Replacements in an antibody Fv designed against the phosphocarrier protein HPr

The target, HPr from Spirochaetota: MKIELTVINKSGLHAKPASLIVETASRFKNTKINIIKNSSTINAKSILGILSLEANQGTSLVFEANGREENEALQALKNLFDLHFGELPGGKP

The starting Fv: VH: EVQLLESGGGLVQPGGSLRLSCAASGFTLSNSMMSWVRQAPGKGLEWVSAILSERDRTYYADSVKGRFTISRDNSKNTLYLQMNSLRDEDTAVYYCAKFESYGGSVFLGDWGQGTLVTVSS VL: DIQMTQSPSSLSASVGDRVTITCQASQDIDDLVNWYQQRPGKAPKLLIFEATNLHTGVPSRFSGSGSGTDFTFTISSLQPEDIATYYCQQIQMLPLTFGQGTKLEIK

Heavy-chain residues carry the prefix H:, light-chain residues L: and target residues none, with each chain numbered sequentially. All structures and effects described here came from computer predictions of the interface, not from measurements.

The site centred on the helical residues Ile47, Leu48, Leu51 and Ser52. In the starting model, CDR-L3 and CDR-H3 surrounded Leu48, while CDR-H2 met the loop bearing Glu54 and Asn56. CDR-L1 reached Lys29, Lys45 and Ser46, and CDR-L3 also touched a helix at Ser19, Val22 and Ser26. A strand carrying Thr41, Ile42 and Asn43 bordered the site. The starting Fv served as the first working design.

1. With glutamate in place of L:Asp28 and phenylalanine in place of L:Leu96, the candidate ranked lower than the working design. The longer acid kept the salt bridge to Lys29, and the ring in CDR-L3 added Ile47 to the existing contact with Leu48. Neither position lost a partner, so the contacts did not explain the decline.

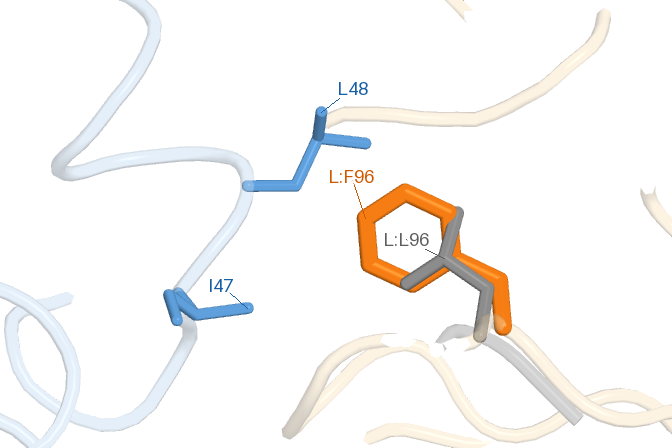
Phenylalanine in place of L:Leu96 beside target Ile47 and Leu48, with the old side chain gray, the new one orange and target residues blue. The close-ups each come from a single predicted structure, whose polar contacts are dashed; only those that persist from model to model count as bonds in the text.

2. Phenylalanine in place of H:Leu52, together with tyrosine in place of L:Leu94, decreased predicted affinity sharply. The heavy-chain ring lay against Leu51 and Ser52 instead of Glu54, while the tyrosine kept Ile47 and added Leu51. Elsewhere, L:Leu32 reached Asn43, and L:Asp30 lost its salt bridge to Lys45. Two bulky rings converging on Leu51 may have shifted the fit.

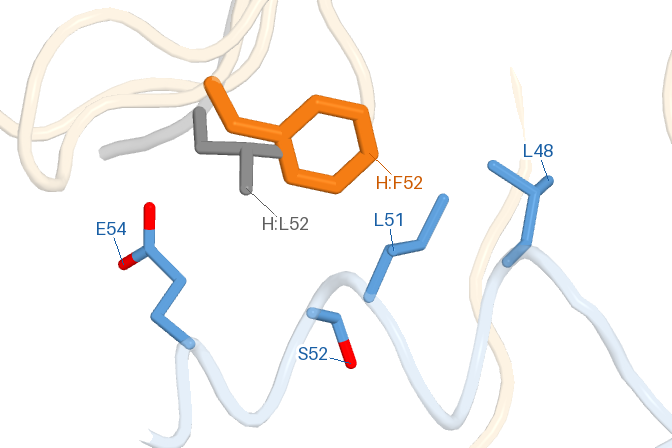
Phenylalanine in place of H:Leu52, with target Leu48, Leu51, Ser52 and Glu54.

3. Aspartate in place of H:Ser53 and isoleucine in place of H:Val106 left the ranking about the same. Serine's hydrogen bonds to Glu54 gave way to a like-charge encounter, while isoleucine touched Leu48 as valine had. H:Arg57 lost its bond to the Ser11 backbone, and L:Ile91 its contact with Leu48. Either these losses mattered little or the larger isoleucine offset them. The working design stayed unchanged.

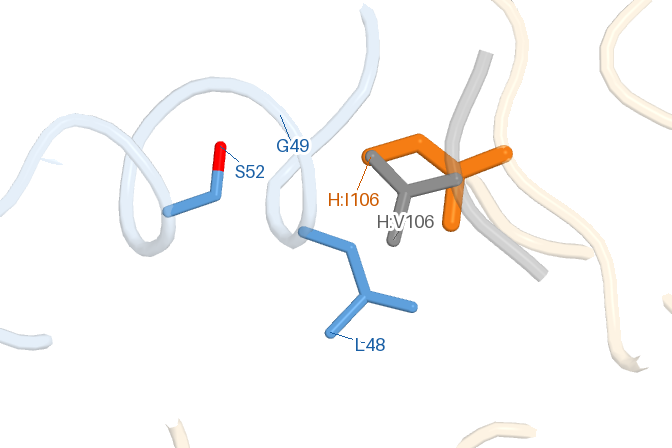
Isoleucine in place of H:Val106, with target Leu48, Gly49 and Ser52.

4. The predicted effect of lysine in place of H:Leu52 and valine in place of L:Leu94 was strongly negative. The leucines had rested against Glu54 and Ile47, respectively. Although lysine might seem a natural partner for glutamate, the complex could not be modelled reliably, leaving the new contacts and the cause unknown.

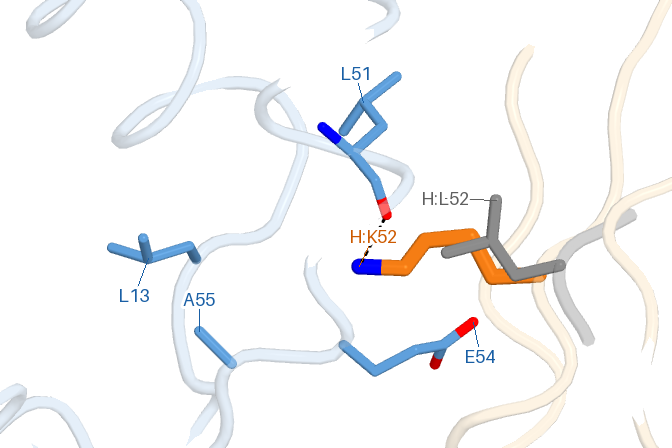
Lysine in place of H:Leu52, with target Leu13, Leu51, Glu54 and Ala55.

5. Proline in place of L:Leu32 was predicted to be very harmful. This CDR-L1 leucine had lain against Lys45 and Ser46, and no trustworthy binding geometry emerged without it. Proline has less reach, restricts the backbone and lacks an amide hydrogen, so it may have disturbed the loop as well as the packing.

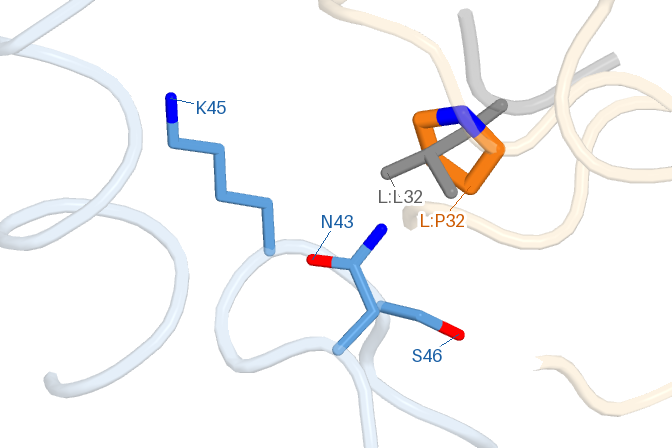
Proline in place of L:Leu32, with target Asn43, Lys45 and Ser46.

6. Alanine in place of H:Ser53 and phenylalanine in place of H:Gly104 increased predicted affinity. Alanine gave up the side-chain hydrogen bond to Glu54 but kept the backbone one. In CDR-H3, glycine had only grazed the target strand, whereas phenylalanine covered Asn34, Thr41 and Ile42 and formed a backbone-to-backbone hydrogen bond with Asn43. Burying that surface was a plausible source of the gain, though neither replacement was tested alone. Both entered the working design.

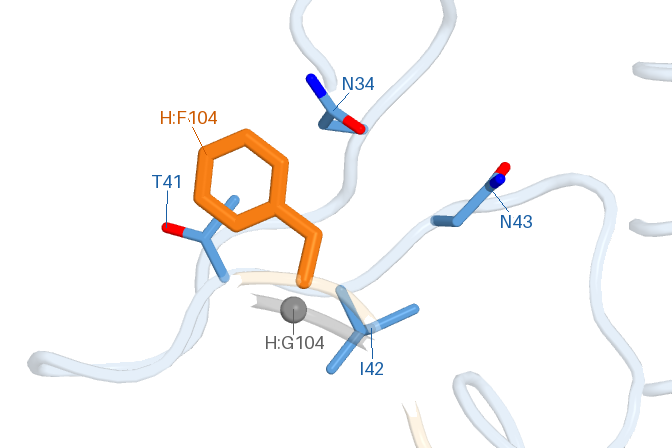
Phenylalanine in place of H:Gly104, with target Asn34, Thr41, Ile42 and Asn43.

7. A candidate with histidine in place of H:Phe104 and glutamate in place of L:Leu94 was expected to be a much weaker binder. Histidine retained Thr41, Ile42 and the backbone bond to Asn43, but lost Asn34. Glutamate merely brushed Ala15 and Ile47, where leucine had nestled against Ile47 and Leu51. A charge beside that hydrophobic patch was probably costly, although histidine may have contributed.

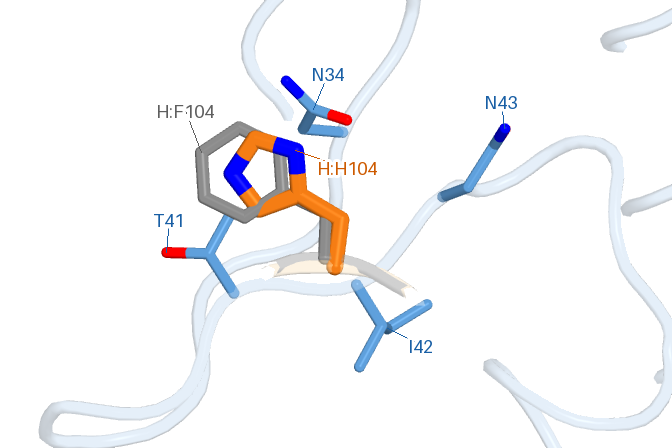
Histidine in place of H:Phe104, with target Asn34, Thr41, Ile42 and Asn43.

8. Lysine in place of H:Gly103 was predicted to be helpful. Glycine had scarcely touched Thr41, and lysine found no lasting partner on the target. Meanwhile H:Glu54 came to rest against the target's Glu54, and H:Phe104 lost Asn34. These contacts offered no clear explanation, though an effect on loop shape or overall charge was possible. The lysine joined the working design.

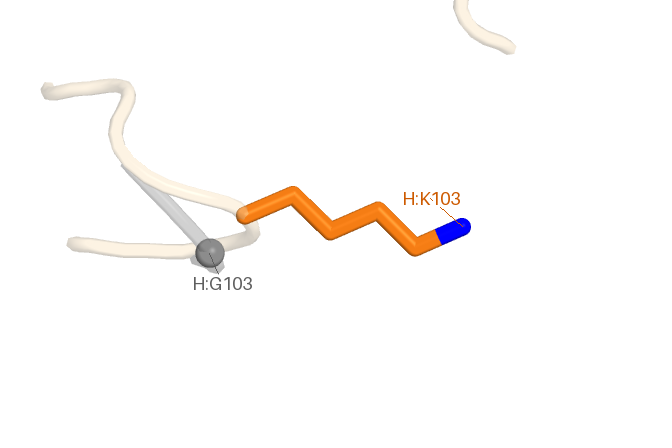
Lysine in place of H:Gly103, with no target residue near enough to be drawn.

9. With threonine in place of H:Tyr59 and aspartate in place of L:Leu32, the candidate ranked far lower. Tyrosine had covered Ala15 and Leu51, and leucine had met Lys45 and Ser46. Both new side chains were smaller and polar, so packing may have suffered in both places, but the modelled complex was too uncertain to assign new contacts.

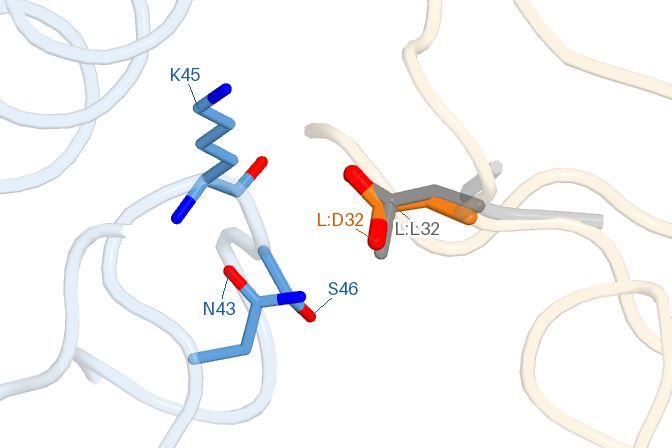
Aspartate in place of L:Leu32, laid onto the earlier design's pose, with target Asn43, Lys45 and Ser46.

10. Threonine in place of H:Leu52 and leucine in place of H:Phe104 had a positive predicted effect. Threonine gave up Leu51 but kept touching Glu54 and added a hydrogen bond to it, as suits a small hydroxyl side chain beside a carboxylate. H:Arg55 and H:Arg57 also closed on Glu54, with H:Arg55 bonding to its backbone, while H:Glu54 lost its packing there and H:Arg57 its bond to Ser11. The new leucine kept Thr41 and Ile42 and regained Asn34, without the backbone bond to Asn43. Their separate contributions were unknown, and both replacements passed into the working design.

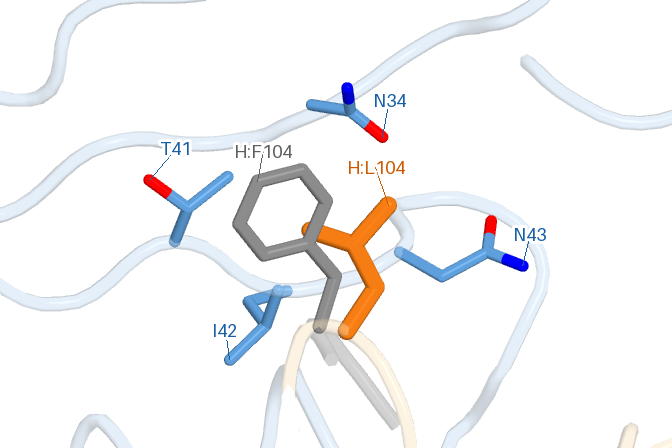
Leucine in place of H:Phe104, with target Asn34, Thr41, Ile42 and Asn43.

11. Predicted affinity decreased with valine in place of L:Leu32 and asparagine in place of L:Gln92. Each shorter side chain lost a partner: valine Lys45, and asparagine Val22. Asparagine kept the hydrogen bonds to Ser26 and Ile47 and added one to the Lys45 backbone. L:Glu50 gained a bond to Asn43, L:Ile91 traded its bond to Ser46 for one to Ile47, and L:Asp28 lost its salt bridge to Lys29. The new bonds apparently did not repay the losses.

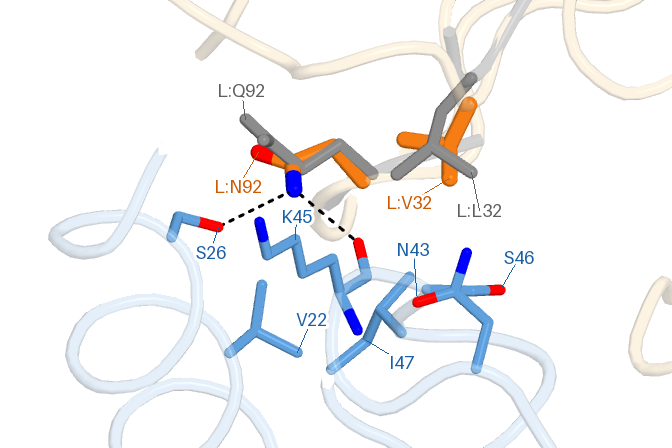
Asparagine in place of L:Gln92 and valine in place of L:Leu32, with target Val22, Ser26, Lys45, Ser46 and Ile47.

12. Glycine in place of H:Leu104, combined with asparagine in place of L:Gln92, was predicted to be harmful. Glycine made the backbone bond to Asn43 but left Asn34, Thr41 and Ile42 uncovered. Asparagine again exchanged Val22 for a bond to the Lys45 backbone. Both positions thus swapped packing for hydrogen bonding, seemingly a poor exchange here.

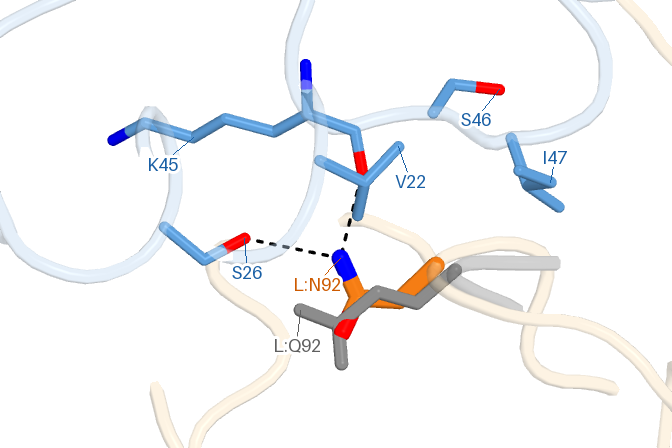
Asparagine in place of L:Gln92, with target Val22, Ser26, Lys45, Ser46 and Ile47.

13. Histidine in place of H:Met33 and tyrosine in place of L:Leu32 gave a candidate expected to bind far more weakly. Histidine still met Ser52 from CDR-H1, and tyrosine added Asn43 to Lys45 and Ser46. However, H:Ala53 lost its backbone bond to Glu54, and H:Leu104 lost Asn34. One or both rigid rings may have nudged the target away from those loops.

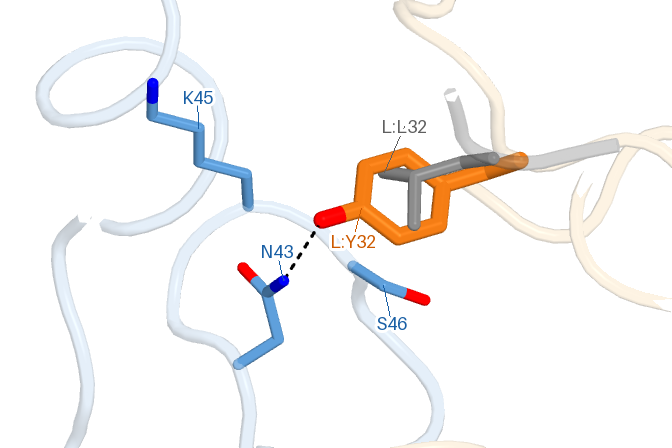
Tyrosine in place of L:Leu32, with target Asn43, Lys45 and Ser46.

14. Valine in place of L:Leu32, on its own, ranked lower. It touched Ser46 but no longer Lys45. The decline came even though L:Asp30 moved against Lys45, L:Glu50 bonded to Asn43 and L:Ile91 to the Ile47 backbone. Leucine's extra reach probably suited the hydrocarbon stem of Lys45, and this replacement could have accounted for the result of candidate 11.

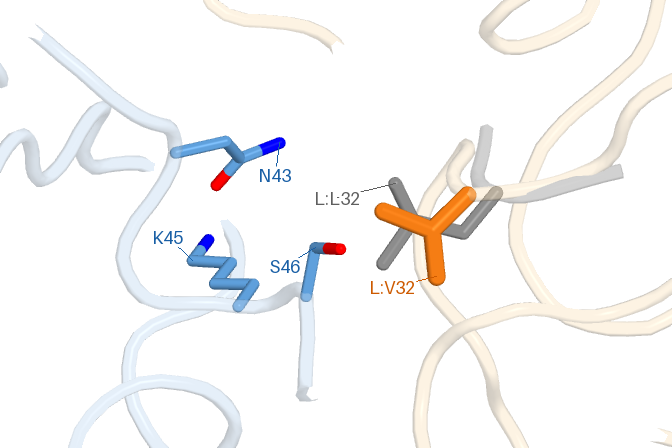
Valine in place of L:Leu32, with target Asn43, Lys45 and Ser46.

15. For methionine in place of H:Phe99 and arginine in place of L:Leu32, the predicted effect was heavily negative. Methionine preserved the CDR-H3 contact with Leu48, but arginine only skimmed Asn43 and Lys45, whose positive charge may have repelled it. H:Met33 lost Ser52, H:Ala53 its bond to Glu54, and H:Leu104 Asn34, suggesting a widely loosened interface that either replacement could have caused.

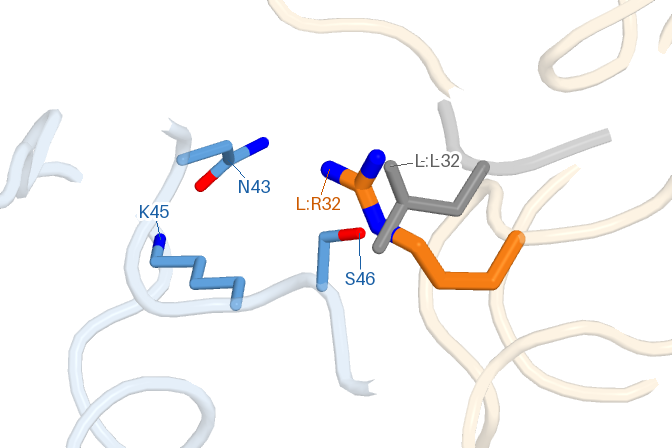
Arginine in place of L:Leu32, with target Asn43, Lys45 and Ser46.

16. Glycine in place of H:Arg57 and asparagine in place of L:Gln92 decreased predicted affinity. Arginine had lain along Glu54 and donated hydrogen bonds to Asn56 and the Ala55 backbone, none of which glycine could maintain. Asparagine once more reached the Lys45 backbone and lost Val22, while L:Ile91 switched its bond from Ser46 to Ile47. The cost could not be divided between the replacements.

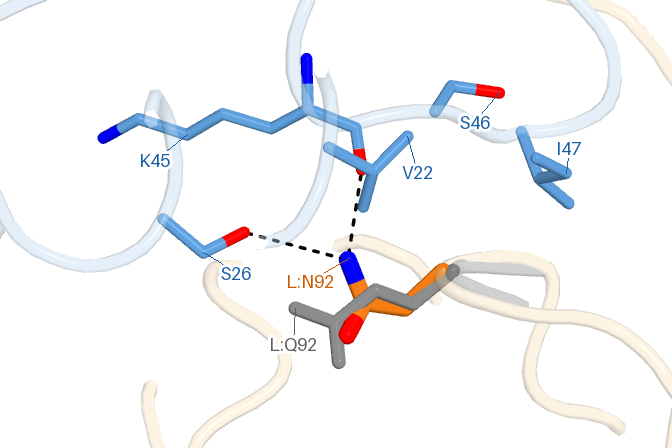
Asparagine in place of L:Gln92, with target Val22, Ser26, Lys45, Ser46 and Ile47.

17. With glutamate in place of L:Gln92, the candidate was expected to be a weaker binder. It kept the contact with Val22 and the hydrogen bonds to Ser26 and the Ile47 backbone, so the contacts did not account for the result. The two side chains have nearly the same shape, which suggested a cost for partly burying a negative charge.

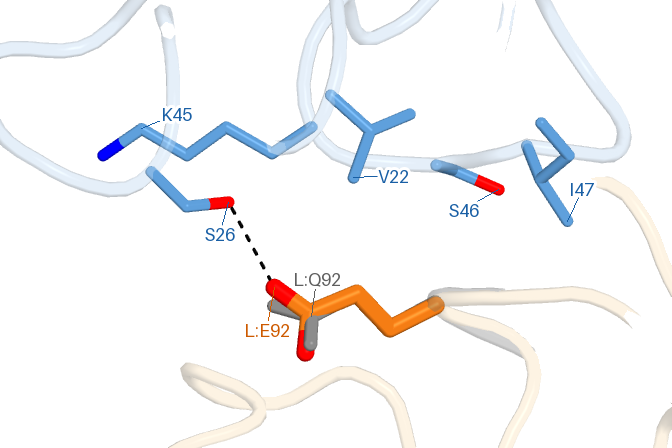
Glutamate in place of L:Gln92, with target Val22, Ser26, Lys45, Ser46 and Ile47.

The best design overall was candidate 10, which ranked far higher than the start and had a confidently predicted interface. It carried H:Thr52, H:Ala53, H:Lys103 and H:Leu104, with the light chain unchanged.

Its sequence: VH: EVQLLESGGGLVQPGGSLRLSCAASGFTLSNSMMSWVRQAPGKGLEWVSAITAERDRTYYADSVKGRFTISRDNSKNTLYLQMNSLRDEDTAVYYCAKFESYKLSVFLGDWGQGTLVTVSS VL: DIQMTQSPSSLSASVGDRVTITCQASQDIDDLVNWYQQRPGKAPKLLIFEATNLHTGVPSRFSGSGSGTDFTFTISSLQPEDIATYYCQQIQMLPLTFGQGTKLEIK

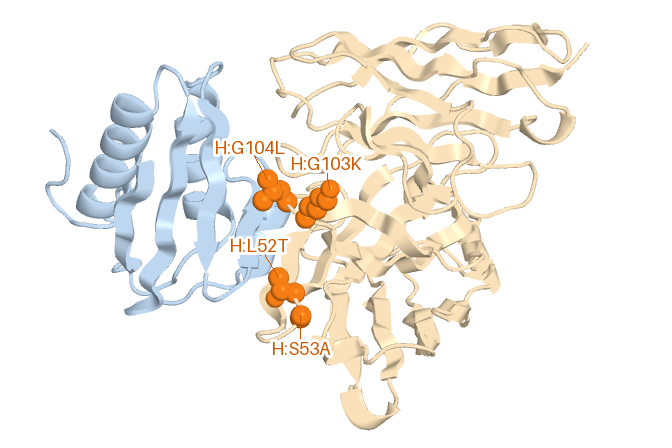
The whole final complex, with the target pale blue, the binder pale orange and the side chains that differ from the start as orange spheres.

Against this target, the predictions favored a hydrophobic centre, with H:Phe99, H:Val106, L:Ile91 and L:Leu96 around Leu48, L:Leu94 on Ile47 and Leu51, and H:Tyr59 on Ala15 and Leu51. At the edges, they favored a substantial hydrophobic side chain at H:104 over Asn34, Thr41 and Ile42, and hydrogen-bond donors toward the Glu54 loop, namely a small threonine at H:52 supported by H:Arg55 and H:Arg57. Most of these preferences were inferred from contacts and paired replacements.

Single replacements gave firmer evidence. They favored leucine at L:32 against Lys45 and Ser46, neutral glutamine at L:92 beside Val22 and Ser26, and lysine over glycine at H:103, despite its lack of a steady target contact. The predictions argued against shortening or stiffening L:32 and against an acid at L:92. Less certainly, they discouraged charge or a ring at L:32 or L:94, a large side chain at H:52, and giving up close packing to gain a hydrogen bond in CDR-L3.